Fitting a minibinder to an archaeal PAS sensor histidine kinase

This site poses a problem of mixed chemistry. Acidic side chains, which are costly to take out of water, lie beside isoleucine, tryptophan and tyrosine, whose surfaces are largely nonpolar. The target is a PAS sensor histidine kinase from Archaea, possibly a single domain of it, and the binder has 68 residues. Nothing here comes from a binding measurement: every structure and outcome is a prediction.

Target sequence: MDLIDCLLTETGFEQRRQRLVTRYELDNVATDRPLPAEISEQLGTRDSVLTTRIRQFDTASVGITLSGPSYRDNPILYATETFRDFTGYPLRELQGRNPRLLQGPDTEADAVNTLHEAIDIWERATVELWNYRRDGTRFRTRITVVPVPDSNGVINNWLGLQTTLEQ

Starting binder: SDELAEKLEEVDRLRKAVQLPGFTREDVDDFASAIEEVLTVFADELSDAERERLERKQRFADRLFEAR

Predicted structure:
Amino acid sequence: MDLIDCLLTETGFEQRRQRLVTRYELDNVATDRPLPAEISEQLGTRDSVLTTRIRQFDTASVGITLSGPSYRDNPILYATETFRDFTGYPLRELQGRNPRLLQGPDTEADAVNTLHEAIDIWERATVELWNYRRDGTRFRTRITVVPVPDSNGVINNWLGLQTTLEQ
Amino acid sequence: SDELAEKLEEVDRLRKAVQLPGFTREDVDDFASAIEEVLTVFADELSDAERERLERKQRFADRLFEAR
Repeated sequence: MDLIDCLLTETGFEQRRQRLVTRYELDNVATDRPLPAEISEQLGTRDSVLTTRIRQFDTASVGITLSGPSYRDNPILYATETFRDFTGYPLRELQGRNPRLLQGPDTEADAVNTLHEAIDIWERATVELWNYRRDGTRFRTRITVVPVPDSNGVINNWLGLQTTLEQ
Repeated sequence: SDELAEKLEEVDRLRKAVQLPGFTREDVDDFASAIEEVLTVFADELSDAERERLERKQRFADRLFEAR
């Protein structure tokens, strides 16, 4: 909740981020790295703001993804370093794809249906399920999906927050 | 039944329409009306889980009306 509130706040982003440094194991260094040109050219204005904020959590203990709207099948726009480390996928293999690429034989159908139902009605949901790394090994994860409204209230983005669970 | 399945597909098409850029108030009206028809006309064919999912969609439609 506090991470979501920070990423989506209208004001006070840096102040909120500072309060999260210890909890999410962030480097306590102001980041001024610009978005790579190839990423910023693919993004609209709001996508660029969200991506810039998410990159300041790149090494946070929680993996974060930003994806597009459901009518485009929720294509991944950005994924933090922690998420890429969890899954073994480099960013270029994630971009444009739906997060279901991580699912496999042991992924629970009930949990997947819970995610689908929430996305269908622009609601948040949290599930635990089996996902699969790029090398095919399975890992337990807790996923929270969060709809991000634009100024008109339309959900153009989704946040994905992911933690691995010990097995 | 085949009729229920057709109506549920219609609800799903209308749900997608209200999530596209530029959706109209008429799109929301059609979506809400389709849900209400299933909940009333096909009530006896719905499991508790199916009814609950449709009621969530009904609340979604209400939120869309309020946000306009």

At the start, the binder's first and third helices meet the target stretch from E117 to E123, while a binder loop rests against target Y71. Every edit is made in the binder. Each candidate is built from the running best and compared with it, and its edits are dropped unless they are said to carry forward.

1. What does L to F at position 20 do? Result: The candidate is predicted to bind worse. In the loop after the first helix, L20 lies against target Y71, and phenylalanine does the same. The contacts do not explain the loss, though a rigid ring may fit this spot less comfortably than branched leucine.

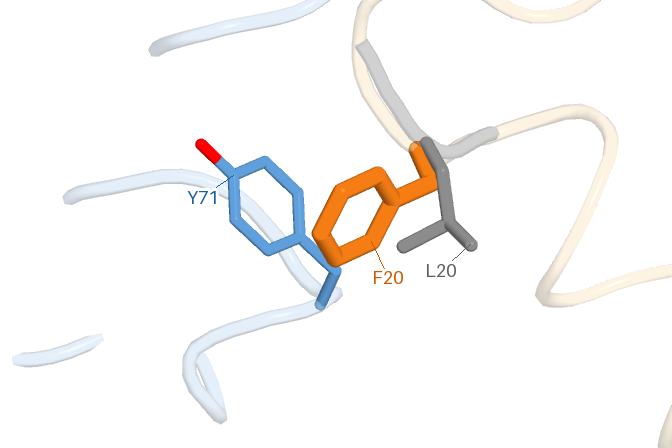
L to F at position 20 beside target Y71, with the old side chain gray, the new one orange and target residues blue. The close-ups each come from a single predicted structure, whose polar contacts are dashed; the discussion ignores those that don't recur across predictions.

2. What follows from R to N at position 15? Result: Computed binding goes up. On the first helix, R15 lies against target D120 and forms a salt bridge with it; asparagine instead hydrogen-bonds to that residue's backbone. Binder K57 takes over the bridge and binder Q19 gains a hydrogen bond to target W122, while binder R53 and R56 lose bridges to target E117 and E123, respectively. The shorter side chain may let its neighbours settle more favorably. The edit carries forward.

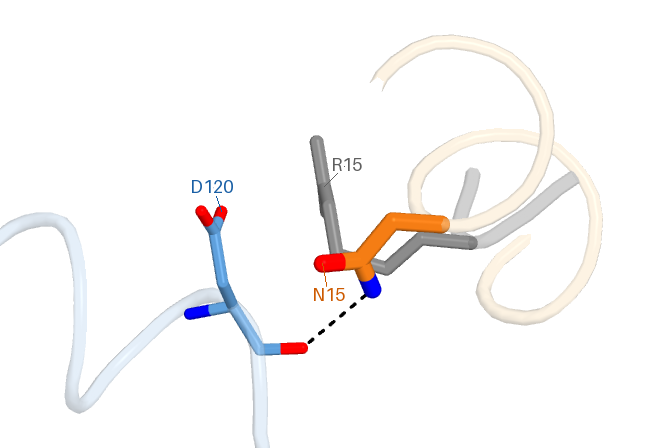
R to N at position 15, with target D120.

3. How does D to E at position 29 fare? Result: The model predicts tighter binding. Neither side chain keeps up any contact with the target from this position on the second helix, so the interface offers no explanation. Glutamate generally suits helices better than aspartate and may steady the fold. E29 joins the running best.

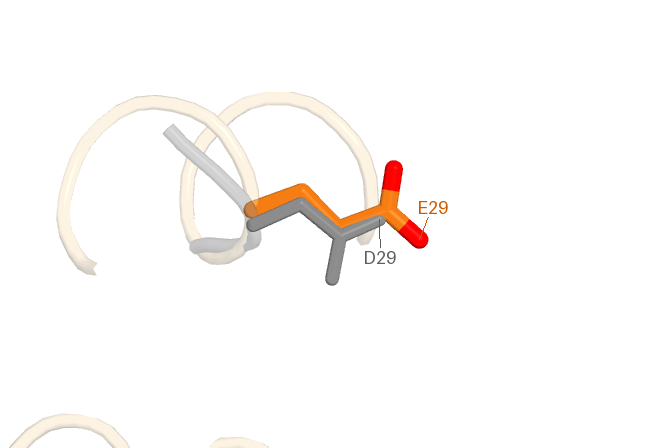
D to E at position 29, with no target residue near enough to draw.

4. What is the effect of L to E at position 20? Result: This candidate is predicted to bind more weakly. Glutamate still meets target Y71, but offers the ring a charged partner in place of a nonpolar one. Binder N15 now rests against target D120, and binder D12 comes close to that same acid. Poorer nonpolar contact and charge repulsion could both contribute.

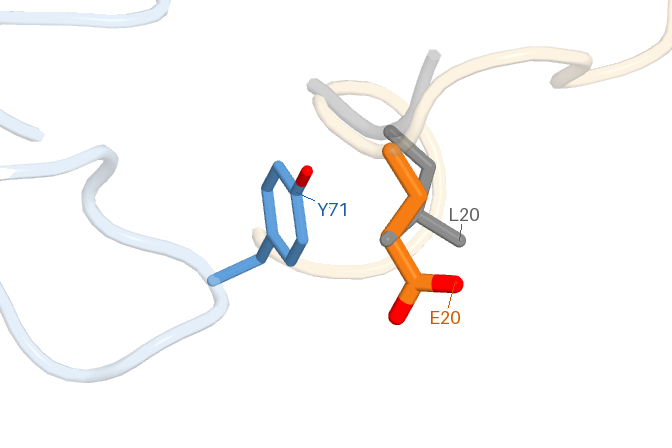
L to E at position 20, with target Y71.

5. What happens with L to V at position 64? Result: Computed binding goes down. Both side chains touch target W122 from the third helix. Valine is shorter and less suited to helices, so it may cover the tryptophan less fully or loosen the helix that holds it.

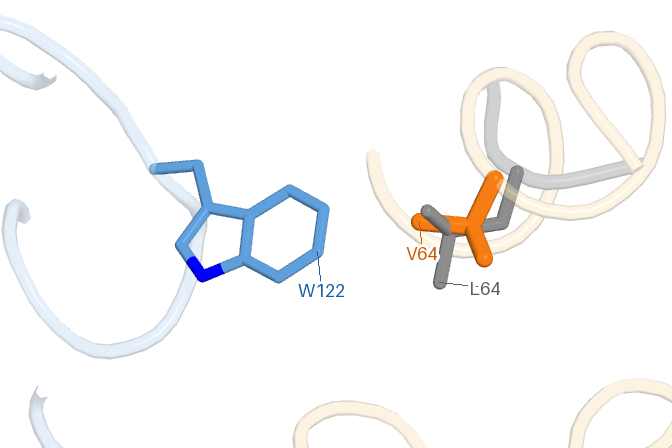
L to V at position 64, with target W122.

6. How does the binder respond to K to S at position 57? Result: It is predicted to bind far worse. K57, on the third helix, forms a salt bridge with target D120, whereas serine only grazes target I121. Binder Q19 gains a hydrogen bond to target S70, but that apparently cannot make up for losing lysine's charge and reach.

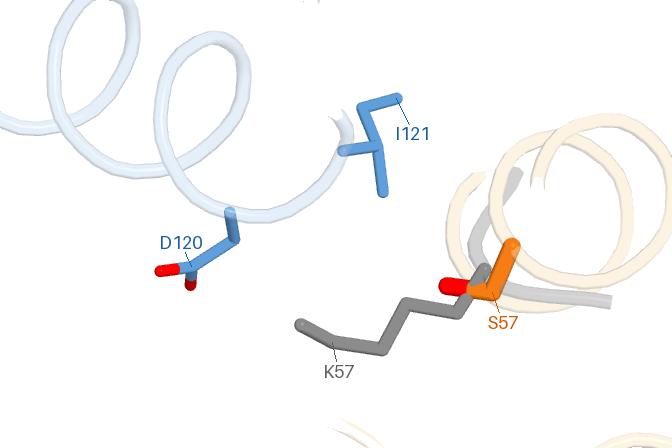
K to S at position 57, with target D120 and I121.

7. What does Q to R at position 58 do? Result: The edit is predicted to be tolerated, with binding about the same. Although it neighbours K57 in sequence, this position has no lasting target contact before or after. Added positive charge here seems to find no partner, and the running best keeps Q58.

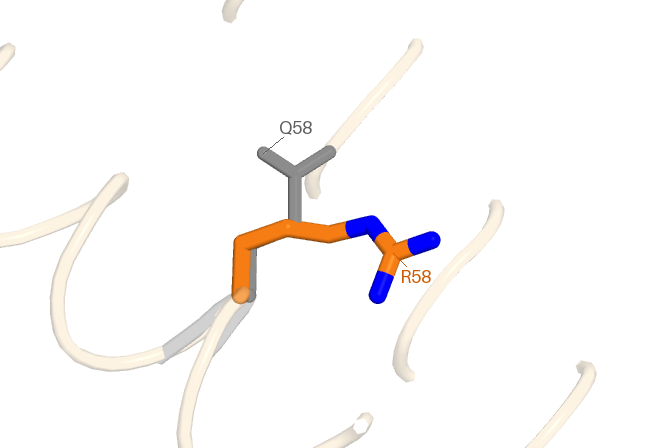
Q to R at position 58, with no target residue near enough to draw.

8. What comes of combining E to A at position 6, N to Q at position 15 and L to E at position 20? Result: The candidate is much less likely to bind, by the model, which cannot place it reliably on the target. Beforehand, E6 is outside the interface, N15 bonds to the backbone of target D120, and L20 touches target Y71. E20 is already unfavorable alone, and the longer amide at 15 may add to the harm, but the shares cannot be separated.

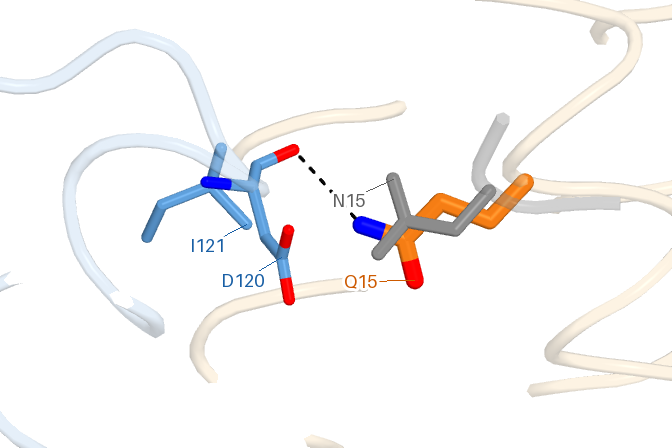
N to Q at position 15, with target D120 and I121.

9. How do V to H at position 18, P to R at position 21 and R to E at position 63 fare together? Result: Computed binding drops sharply, and no dependable complex emerges. In the running best, V18 brushes target W122 and P21 lies against target Y71, while R63 bonds to the backbone of target I121 and pairs with target E123. Reversing that charge could turn attraction into repulsion, though no edit is tested alone.

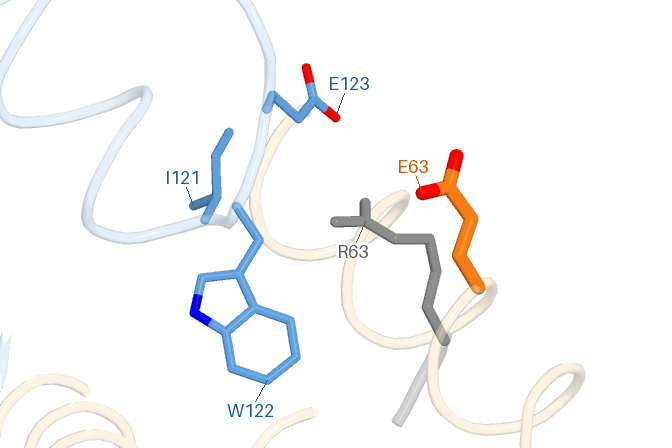
R to E at position 63, with target I121, W122 and E123.

10. What follows from Q to R at position 19, L to K at position 20 and R to Q at position 68? Result: The set is predicted to be severely damaging, leaving the binder's placement uncertain. Q19 had rested against target W122 and hydrogen-bonded to it, L20 had met target Y71, and R68 had no persistent partner. Adjacent positive charges may suit these aromatic surfaces poorly, but the cause is not isolated.

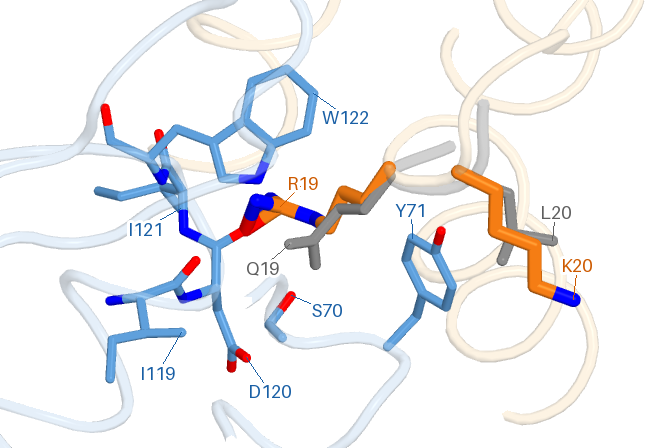
Q to R at position 19 and L to K at position 20, with target S70, Y71, D120 and W122 among the residues drawn.

11. What is the effect of N to Y at position 15? Result: The binder is predicted to bind much more weakly, and the model finds no convincing arrangement. The edit replaces the small amide that bonds to the backbone of target D120 with a bulky ring. Since asparagine also outperforms arginine here, room may be limited.

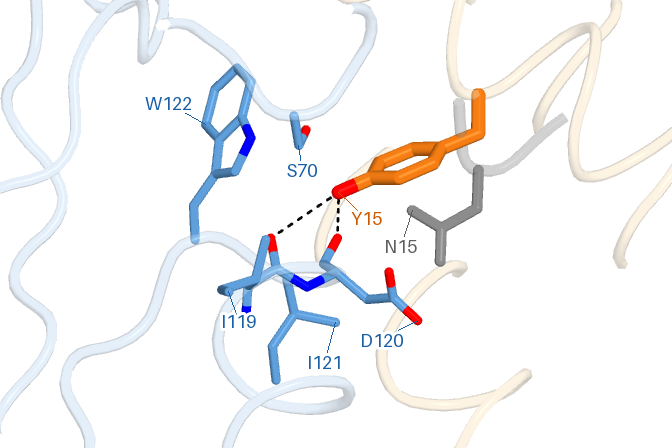
N to Y at position 15, with target S70 and I119 through W122.

12. What happens with K to Q at position 57? Result: Computed binding falls. As with serine, the bridge to target D120 disappears, only a glancing touch on target I121 remains, and binder Q19 gains a bond to target S70. The loss is smaller than with serine, suggesting that length or helix preference helps but cannot replace the charge.

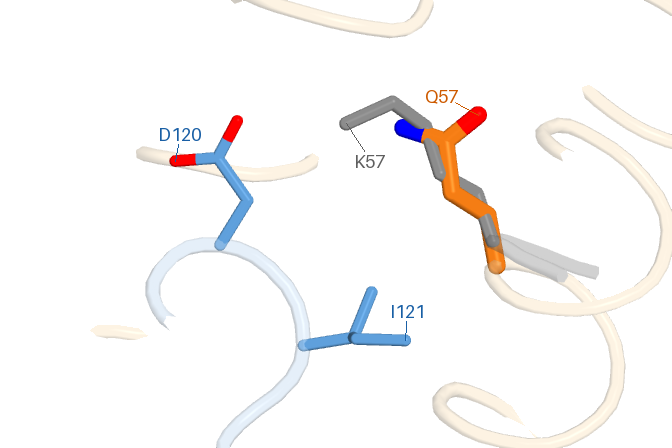
K to Q at position 57, with target D120 and I121.

13. How does R to E at position 68 fare? Result: The edit is predicted to be damaging. This is the binder's last residue, and neither version holds a contact with the target. Longer-range repulsion from the acidic site is possible, but the contacts give no answer.

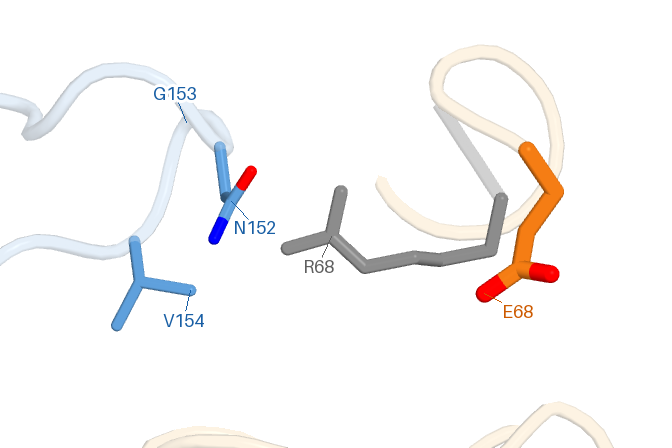
R to E at position 68, with target N152, G153 and V154.

14. What comes of E to A at position 3, E to A at position 66 and A to L at position 67? Result: Together they are predicted to be advantageous. None of the old side chains engages the target, and neither do the new alanines. L67, however, reaches from the end of the third helix to target W122 and G153. The wider nonpolar contact may help, as may shedding negative charge, so the credit belongs to the set. All three edits carry forward.

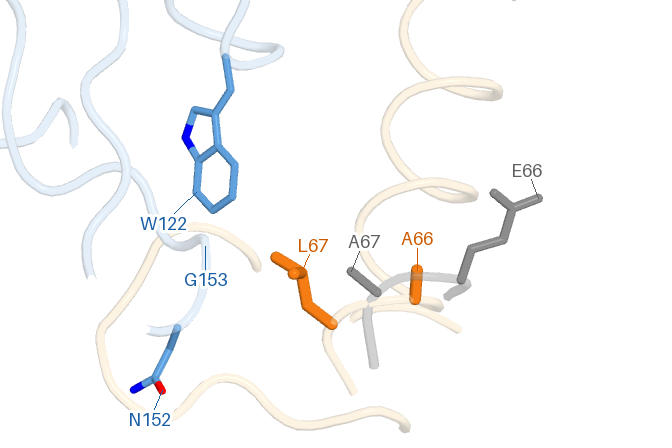
A to L at position 67 and E to A at position 66, with target W122, N152 and G153.

15. What do Q to Y at position 19, L to W at position 64 and L to N at position 67 do together? Result: The candidate is predicted to bind far worse, with no trustworthy placement. All three old residues touch target W122. Q19 also hydrogen-bonds to it, to target S70 and to the backbone of target D120, while L67 reaches target G153. Larger rings may crowd the tryptophan, and asparagine offers it less nonpolar surface; any of these could be responsible.

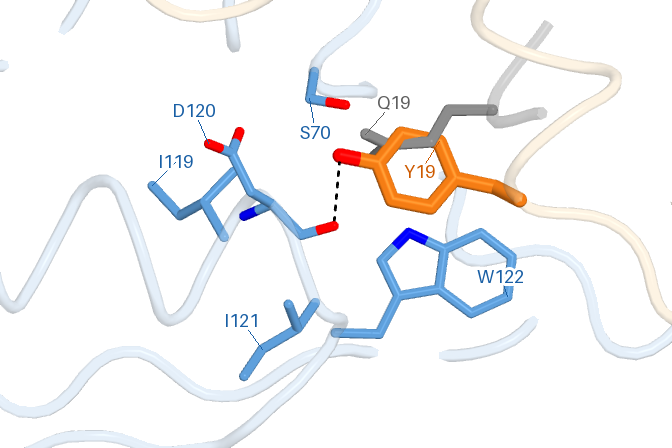
Q to Y at position 19, with target S70 and I119 through W122.

16. What follows from R to E at position 53, K to R at position 57 and F to Y at position 60? Result: Weaker binding is predicted. R53 lies against target E117, which E53 scarcely reaches. R57 keeps the bridge to target D120, adds one to E117 and touches I121, while Y60 retains phenylalanine's contacts with target I121 and W122. Binder Q19 trades its hydrogen bond to target W122 for one to the I119 backbone, and binder R56 loses its bridge to target E123. An acid near E117 is a plausible liability, but individual effects remain unknown.

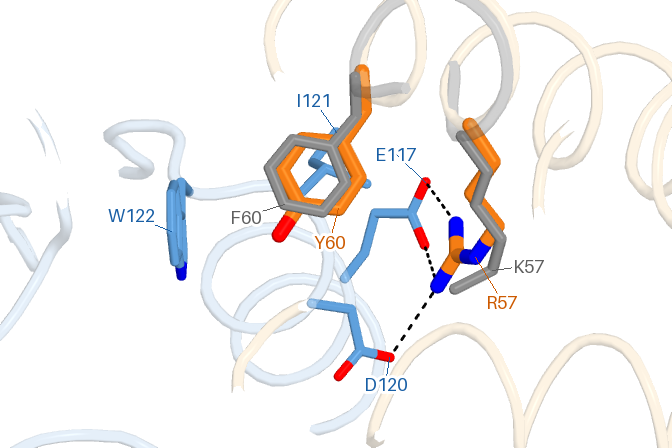
F to Y at position 60 and K to R at position 57, with target E117, D120, I121 and W122.

17. How does the binder respond to F to L at position 60? Result: Computed binding goes down steeply. Leucine still touches target I121 and W122, but the neighbours on the third helix rearrange. Binder R56 and R63 lose their bridges to target E123, which pairs with binder R59 instead, and R63 gives up its backbone bond to target I121 and leans on W122. The phenyl ring may support the surrounding polar contacts.

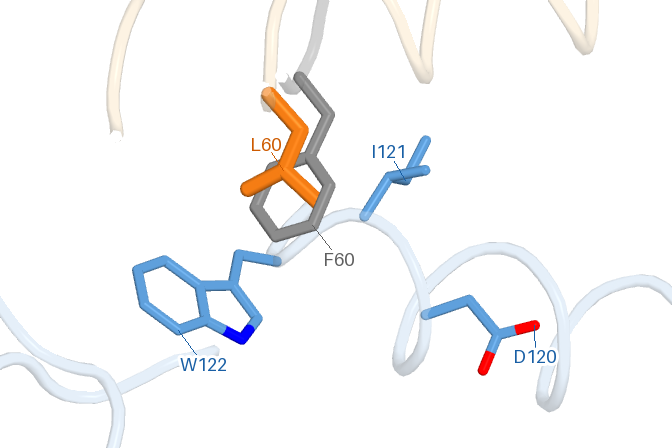
F to L at position 60, with target D120, I121 and W122.

18. What does F to M at position 60 do? Result: The model predicts much weaker binding. Methionine keeps the contacts with target I121 and W122 and adds one with D120, so the contacts alone do not explain the drop. Taken with the leucine candidate, this suggests that a broad, flat ring matters more than nonpolar character alone.

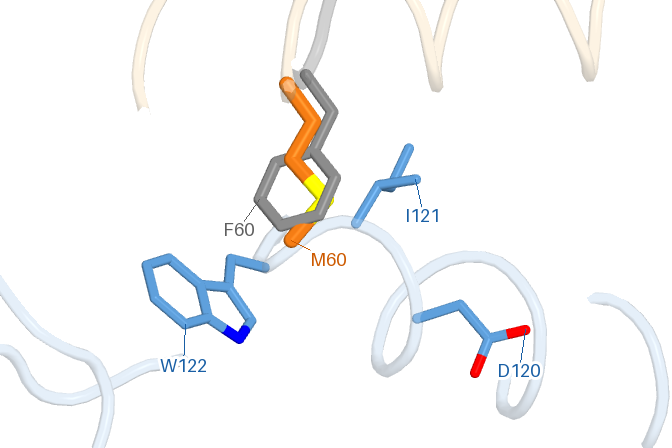
F to M at position 60, with target D120, I121 and W122.

19. How do P to K at position 21, R to I at position 56 and L to M at position 64 fare together? Result: Binding is far less likely, by the model, and the complex has no well-defined arrangement. Previously, P21 meets target Y71, L64 meets target W122, and R56 lies along target I121 while bridging E117 and E123. Isoleucine cannot form those bridges, and losing proline may loosen the loop, but these effects are not separated.

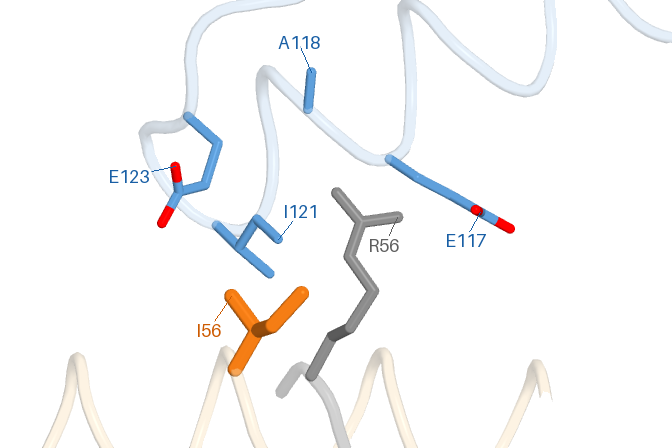
R to I at position 56, with target E117, A118, I121 and E123.

The best design overall is candidate 14, which carries A3, N15, E29, A66 and L67. It is predicted to bind far better than the start, and the model is confident of its interface.

Final binder: SDALAEKLEEVDRLNKAVQLPGFTREDVEDFASAIEEVLTVFADELSDAERERLERKQRFADRLFALR

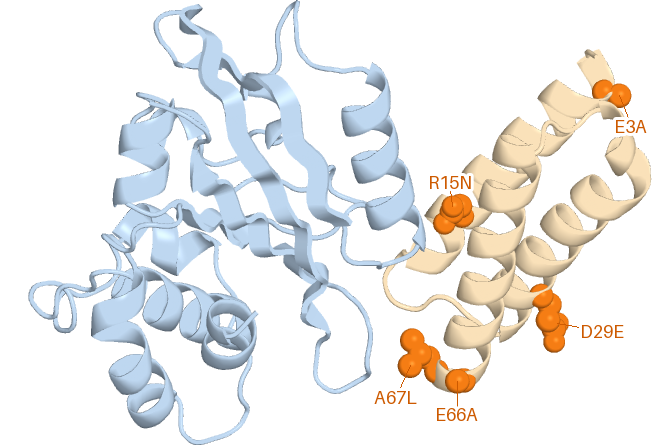
The whole final complex, with the target pale blue, the binder pale orange and the side chains that differ from the start as orange spheres.

The predictions favor a nonpolar core around target I121 and W122. Binder position 60 does best with phenylalanine, and position 64 prefers leucine to valine. L67 extends this core toward target G153, although its benefit is seen only alongside other edits. In the binder's loop, L20 and P21 cover target Y71.

Around that core, the predictions favor positive side chains that reach the target's acids: binder K57 for D120, R56 for E117 and E123, and R63 for E123, with R53 resting beside E117. Of these, only K57 is tested by single edits. On the first helix, compact N15 and neighbouring Q19 supply neutral hydrogen bonds to the target's backbone at D120, with Q19 also engaging target S70 and W122. Away from the interface, glutamate is preferred to aspartate at position 29.

The computed outcomes argue against a bulky residue at binder position 15, phenylalanine or glutamate at 20, a neutral residue at 57, a nonaromatic one at 60 and an acid at 68. They also counsel against judging an edit by its contacts alone, since a side chain can keep all its partners and still weaken predicted binding.